The target was the phosphocarrier protein HPr from Lachnospiraceae.

Target sequence: MVSKKIVINNDLGIHLRPAGKLADAGMHYSCSIYLARNGKRVNGKSLLSILSLGIKKGYEVEIQCDGKDEQEALDAFVKILEDNG

Starting nanobody, numbered sequentially along the chain: QVQLQESGGGLVQPGGSLRLSCAASGRTFSSDEMSWFRQAPGKEREFVAVAGRGGTITFYADSVQGRFTVSRDDAKNTVYLQMNSLKPEDTAVYYCAILRFDSGGGARRYWGQGTQVTVSS

This is the structural model for those sequences.
């Protein structure tokens, strides 16, 4: 398992567009992918679950990946969140 | 396994309406996320709308907000996209998709074959 915490810089947080990119990118990996905040952890391949976290600008979110391609999945999620932040 | 078949596409004038349907070959679950995507020639496939939990939770792309309505009928294993006030920029192949979760944090996405929507005078 690999993980990384990042702070969201986008003024709209993890809104529909970045959430959709995350969920779609997550489908390319066989590992489990989770987003976590304040003890709540959701499936990173689910657009609706990502949105349910209500992540806003300035929030810290943790990306957790566990499986064969875990590092690749982590790198992809970090890039999406940094590019859209 | 689930197979998806879209229908209801066609040629329509700007300002017109179409209703797309997507029938699933098997049972759909309330936990499934049922969504619509579209792809115009030379462009990447883009998200349009999603309906979760029996249709009570929905989200839309900004470009279609207020004009399109996604709904689902789990008794009929079908998801719909009502498209009103259509514009030439809505011209695309529309795909339905189901995202289904397993108990281990994994997910599977099933895609339909697509239906062409053309908005032109």

All structures and binding changes described here were computed predictions, not experimental observations.

Trial 1 made R53G in the binder's CDR2 and S103G in its CDR3, and came out ahead of the starting design in the prediction. Neither position held a steady target contact before or after, but their neighbours shifted. Binder Gly104 moved its backbone hydrogen bond from target Ser32 to Asn43, while Gly105 left Asn43 and paired backbone to backbone with target Ile33. Binder Ile57 also met target Leu48. Glycine allows backbone angles that other residues disfavor, which may have let CDR3 settle against the target's strand, although neither substitution could be credited alone. This design became the incumbent, the best so far and the basis for further trials.

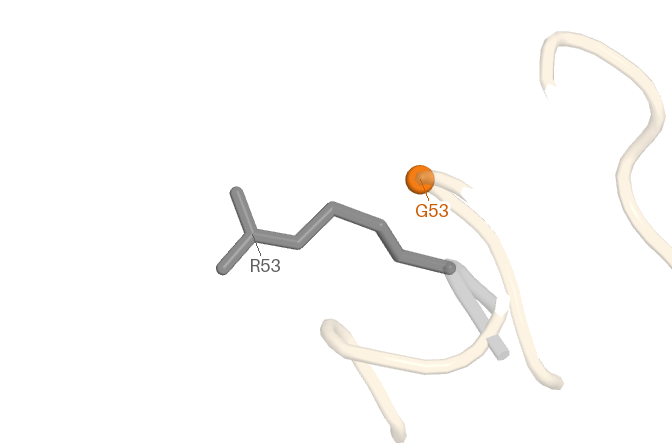
R53G, with the old side chain in gray and the new residue in orange; target residues, blue in these close-ups, are too distant to be drawn here. The close-ups each come from a single predicted structure, whose polar contacts are dashed; the text goes by what most predictions agree on, which may be fewer bonds.

Trial 2 combined V50L in CDR2 with G105Y in CDR3, and was far inferior by the score. The model could no longer place the binder reliably. In the incumbent, Val50 lay against target Leu48, and the backbone of Gly105 hydrogen-bonded to target Ile33 and Tyr34. A tyrosine ring could plausibly crowd such a close backbone approach, but the effects of the two substitutions could not be separated.

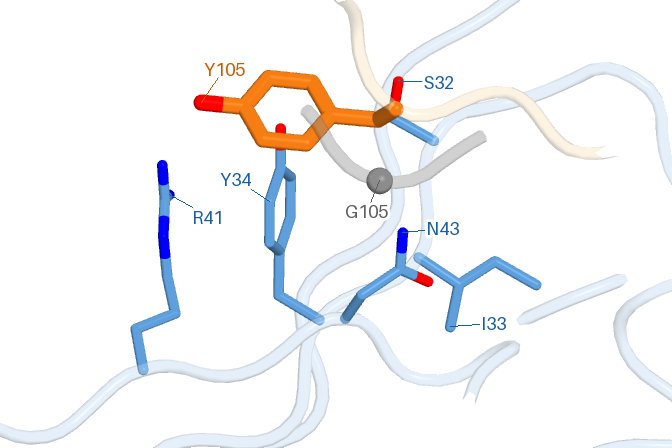
G105Y laid onto the incumbent's pose, with target Ser32, Ile33, Tyr34, Arg41 and Asn43.

Trial 3 introduced T28I in CDR1 and L99G in CDR3, and the modelled interface improved. Position 28 had no lasting target contact in either form. Leu99 had rested on target Met27, which glycine only grazed, but binder Phe101 now reached that methionine and gave up Asn43. Binder Glu33 also gained a hydrogen bond to the backbone of target Leu47. Removing the leucine may have made room for the aromatic ring, though a contribution from T28I could not be excluded. Both substitutions were carried forward.

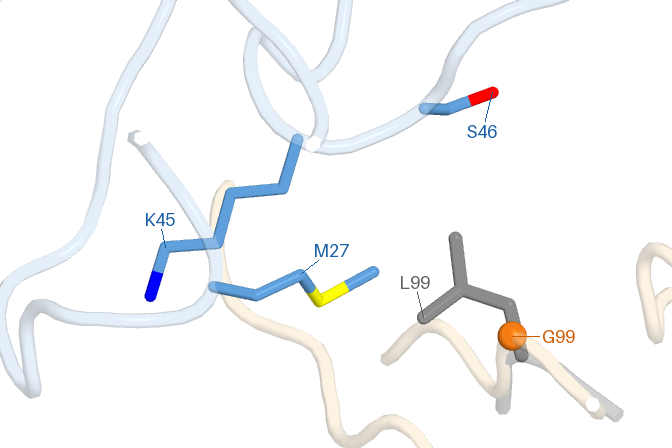
L99G, with target Met27, Lys45 and Ser46.

With D102T in CDR3, trial 4 fell behind in the prediction. Asp102 had only brushed target Asn43, whereas Thr102 formed a backbone hydrogen bond to it. However, binder Gly104 switched from Asn43 back to Ser32, and Gly105 lost its bond to target Tyr34. The new bond apparently did not pay for the rearrangement, a reason to judge a substitution by the whole loop. Asp102 stayed.

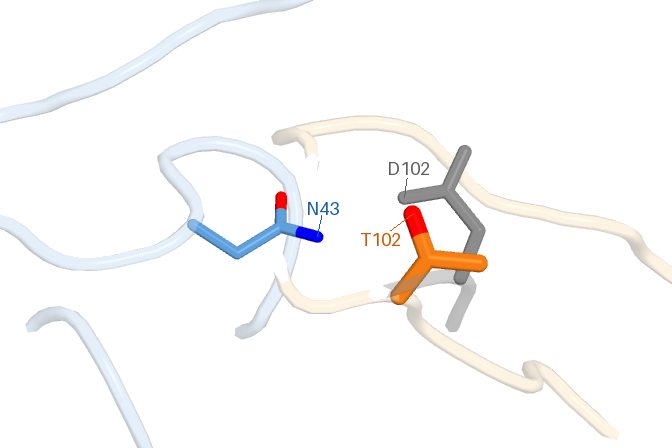
D102T, with target Asn43.

Trial 5 tested V50P, and predicted affinity decreased sharply. No dependable binding pose emerged. Valine had supplied a nonpolar contact with target Leu48, and it also suits the strand at the base of CDR2. Proline lacks a backbone amide hydrogen and restricts the chain, so it may have distorted that strand.

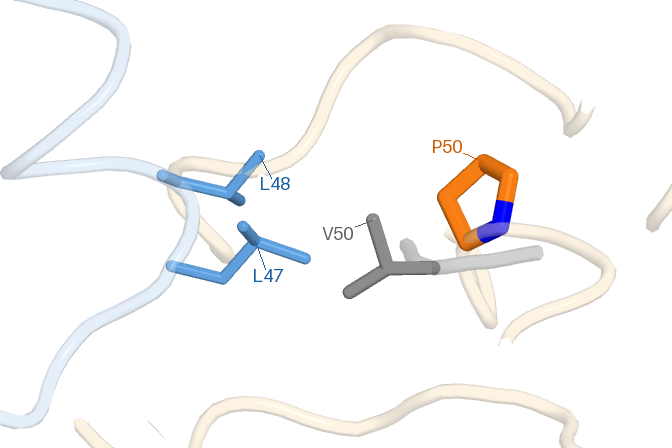
V50P laid onto the incumbent's pose, with target Leu47 and Leu48.

Trial 6 paired G52Y in CDR2 with F101N in CDR3, and the modelled interface deteriorated severely. The binder's placement became uncertain. Gly52 had been at the edge of contact with target Leu48, while Phe101 had covered target Met27, Lys45 and Ser46. Asparagine offers little of the nonpolar surface that suits a methionine or the stem of a lysine, and tyrosine may have been too large at 52. Either could have accounted for the loss.

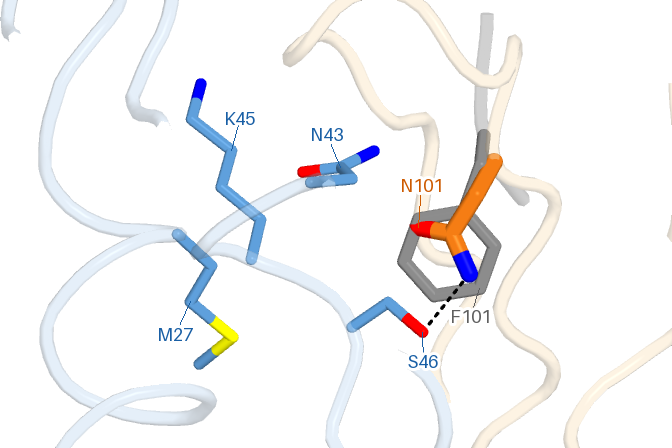
F101N, with target Met27, Asn43, Lys45 and Ser46.

Trial 7, V50W, proved superior by the score. Where valine had reached only target Leu48, tryptophan lay against both Leu47 and Leu48. These helical leucines present a hydrophobic patch, and the broad indole ring probably buried more of it while, unlike proline, keeping an ordinary backbone. Trp50 joined the incumbent.

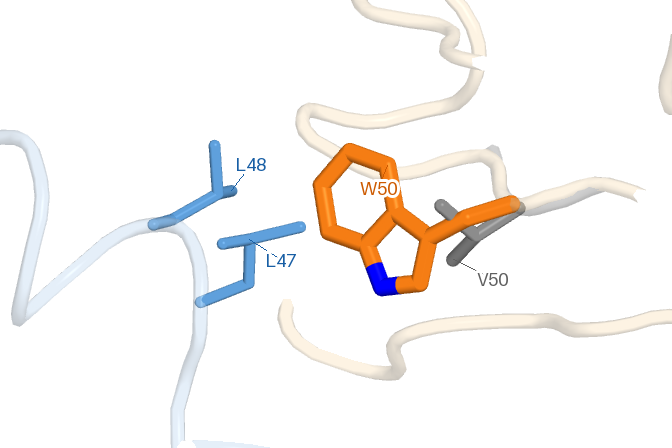
V50W, with the old binder laid onto the new pose beside target Leu47 and Leu48.

In trial 8, G105P came out far behind in the prediction. The model found no convincing arrangement for the complex. Gly105 had bonded through its backbone to target Ile33 and Tyr34, and proline can neither donate a backbone hydrogen bond nor adopt many of glycine's conformations. Together with the earlier tyrosine variant, this suggested a position that needed an unobstructed, adaptable backbone.

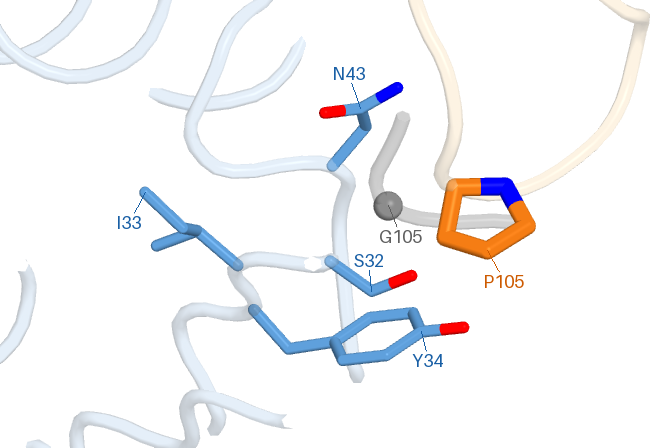
G105P, with target Ser32, Ile33, Tyr34 and Asn43.

Trial 9 made G104I in CDR3, and predicted affinity decreased greatly. The backbone bond from Gly104 to target Asn43 gave way to backbone bonds from Ile104 to target Ser32 and Tyr34. Binder Asp102 took up Asn43 and Phe59 reached target Arg17, but Gly105 lost Tyr34. A branched side chain seemed to force the loop into a less favorable alignment, despite the new contacts.

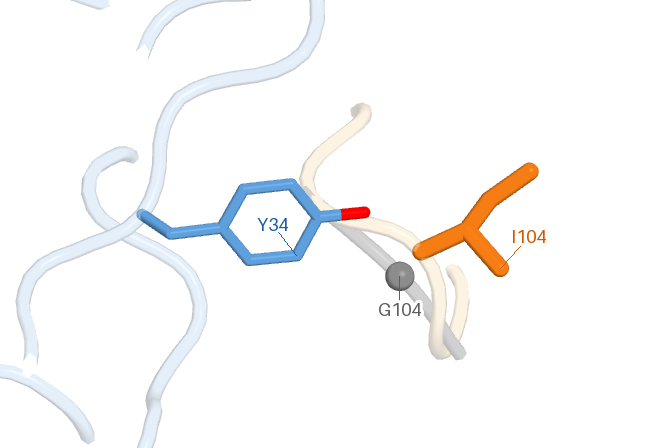
G104I, with target Tyr34.

F59L in CDR2, the substitution of trial 10, left the prediction essentially level. Phe59 had begun against target Leu48 and Leu51 but by this stage rested on Leu16, and leucine kept that contact. A nonpolar side chain appeared sufficient here, aromatic or not. With nothing gained, the incumbent kept Phe59.

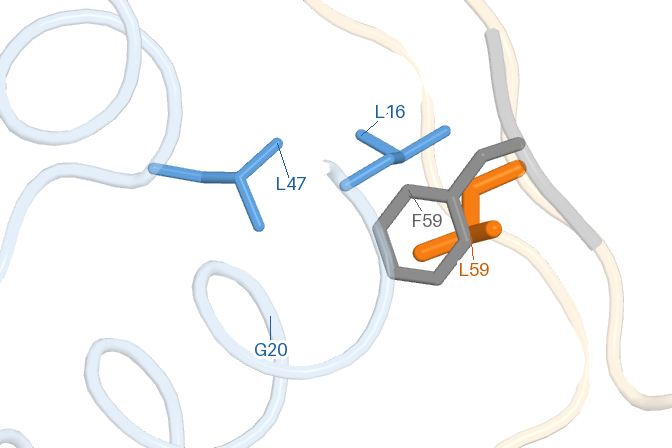
F59L, with target Leu16, Gly20 and Leu47.

Trial 11 brought together F101L and G106S, both in CDR3, and was inferior by the score. Leu101 retained target Ser46 but lost the contacts that phenylalanine had made with Met27 and Lys45. Ser106 preserved glycine's backbone bond to target Asn43 and added a hydrogen bond to Ser32. The lost nonpolar contact was a plausible cause, though this pair alone could not establish it. Neither substitution was kept.

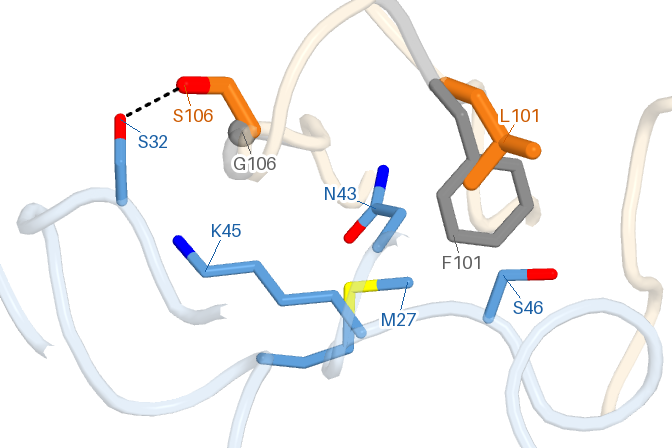
F101L and G106S, with target Met27, Ser32, Asn43, Lys45 and Ser46.

After R109I in CDR3, in trial 12, the modelled interface deteriorated drastically. No trustworthy pose remained. Arg109 had formed a salt bridge with target Asp24 and lain along Met27, a combination suited to its charged tip and long hydrocarbon stem. Isoleucine is nonpolar but shorter and uncharged, so it probably removed an anchor on that helix.

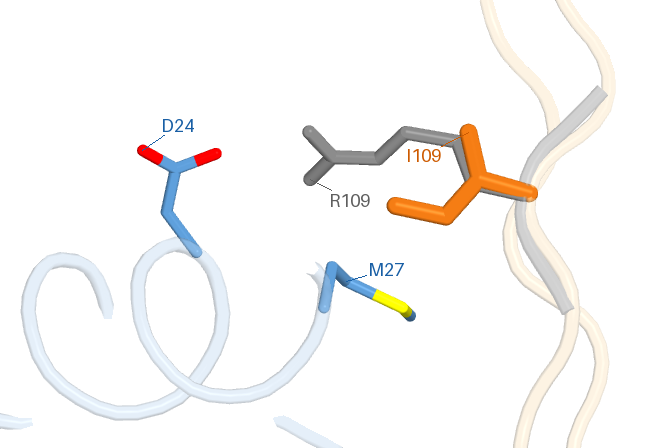
R109I laid onto the incumbent's pose, with target Asp24 and Met27.

Trial 13 tried G104R, which finished far behind in the prediction. As with isoleucine, the backbone at 104 left target Asn43 for Ser32 and Tyr34, binder Asp102 bonded to Asn43, and Gly105 lost Tyr34. Such different side chains producing the same shift suggested that the problem was the loss of glycine itself.

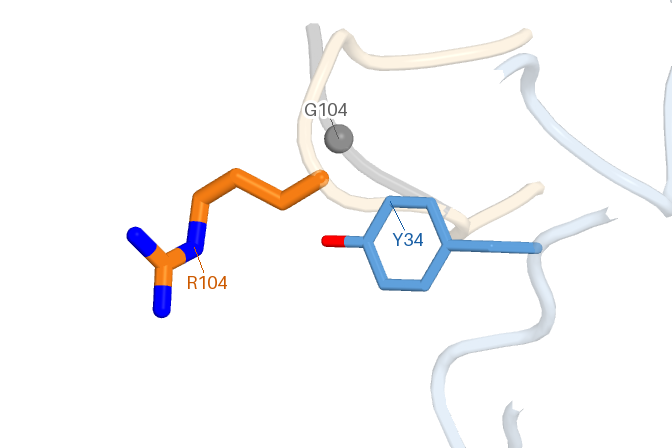
G104R, with target Tyr34.

Trial 14 made F101L on its own, and predicted affinity decreased. Leucine again touched target Ser46 without reaching Met27 or Lys45. This substitution was thus enough to cause a setback without G106S, whose own effect remained unclear. Unlike position 59, position 101 seemed to need the reach and flat face of the ring.

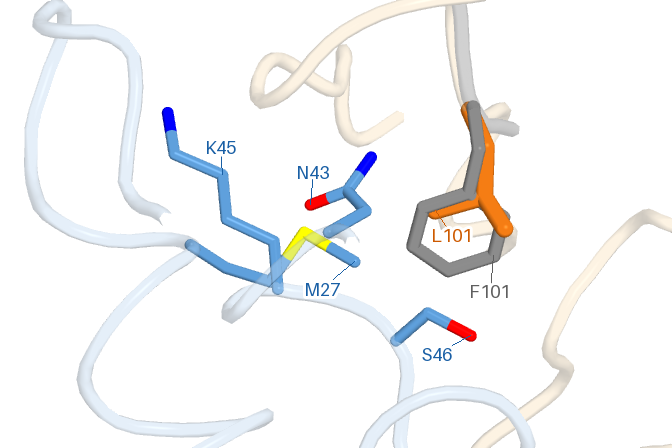
F101L, with target Met27, Asn43, Lys45 and Ser46.

Trial 15 combined G52F with G105F, and was greatly inferior by the score. The model could not settle on a binding position. Gly52 had only skimmed target Leu48, whereas Gly105 had been bonded closely to target Ile33 and Tyr34. Every variant that replaced Gly105 had fared badly, making that substitution a likely cause, but the ring at 52 might also have clashed.

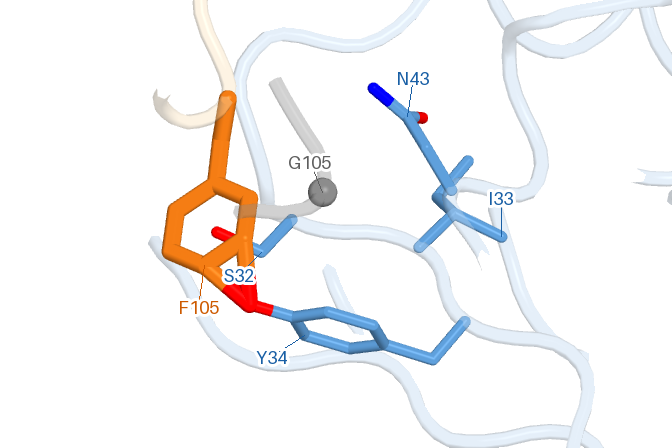
G105F, with target Ser32, Ile33, Tyr34 and Asn43.

Trial 16 tested G52I, and the modelled interface improved. In place of glycine's marginal contact with target Leu48, isoleucine nestled against both Leu47 and Leu48. Binder Trp50 gave up Leu48 and gained target Ala23, while Phe59 gained Arg17. A compact aliphatic group apparently filled a gap beside the leucines and let its neighbours spread across the adjacent helix. The aromatic variants at 52 had each carried another substitution, so they did not establish a size limit. Ile52 was carried forward.

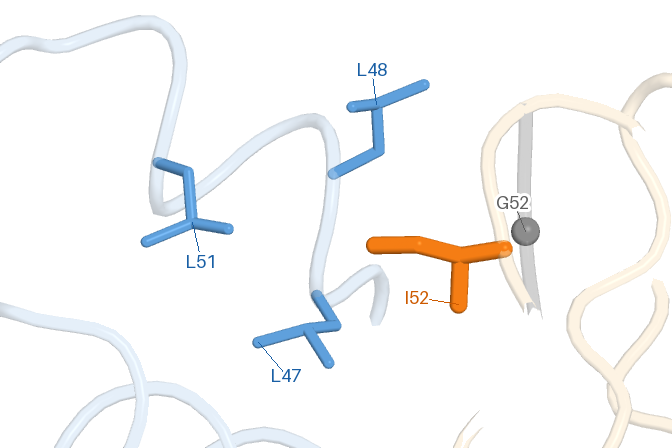
G52I, with target Leu47, Leu48 and Leu51.

Trial 17 made G106L, and predicted affinity decreased steeply. The binder was left without a credible pose. Gly106 had hydrogen-bonded through its backbone to target Asn43. Serine had preserved that bond, so the site may have had room for a small side chain but not for leucine.

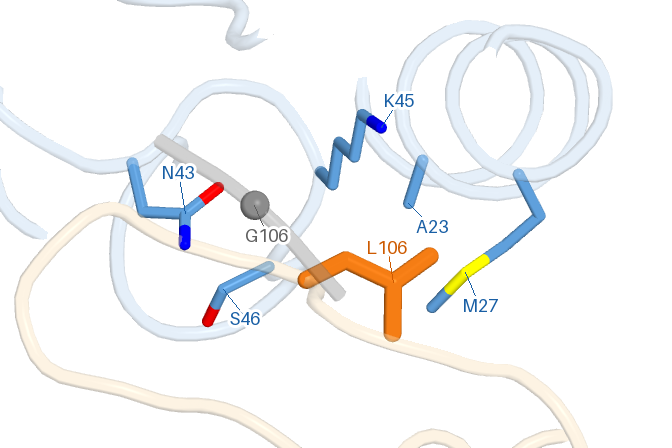
G106L laid onto the incumbent's pose, with target Ala23, Met27, Asn43, Lys45 and Ser46.

The best design overall was that of trial 16, carrying T28I, V50W, G52I, R53G, L99G and S103G. It came out far ahead of the starting design in the prediction, with a confidently modelled interface.

Final sequence: QVQLQESGGGLVQPGGSLRLSCAASGRIFSSDEMSWFRQAPGKEREFVAWAIGGGTITFYADSVQGRFTVSRDDAKNTVYLQMNSLKPEDTAVYYCAIGRFDGGGGARRYWGQGTQVTVSS

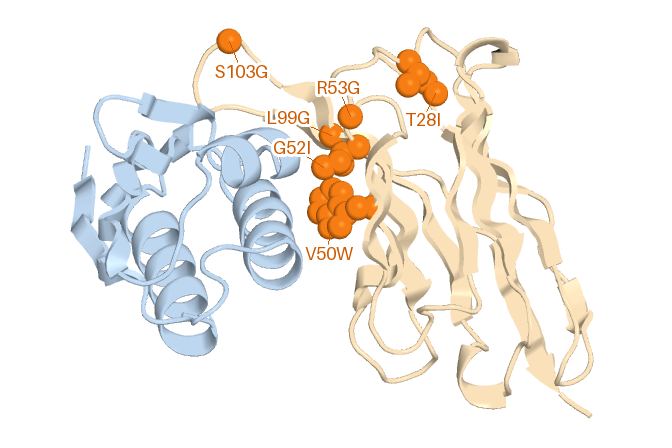
The whole final complex, with the target in pale blue, the binder in pale orange and side chains that differ from the start as orange spheres.

The predictions favored hydrophobic cover for the target's helical surface. Binder Trp50 met target Gly20, Ala23 and Leu47, Ile52 met Leu47 and Leu48, and either phenylalanine or leucine at 59 served Leu16. Target Met27 and Lys45 were covered by binder Ala107 and Phe101, where the aromatic ring did better than leucine.

Among polar contacts, the predictions favored Arg109 opposite target Asp24. The final model also had binder Glu33 bonded to target Ser46 and the backbone of Leu47 and Leu48, framework Arg45 bonded to target His28, and framework Phe37 against Asp24, though these binder positions were never varied.

Along target Ile33, Tyr34 and Asn43, the predictions favored a glycine-rich CDR3 that bonded through its backbone at positions 104 to 106. They disfavored replacing Gly104 or Gly105, adding bulk at 106, placing proline at 50, exchanging Asp102 for threonine, and giving up the ring at 101 or the arginine at 109.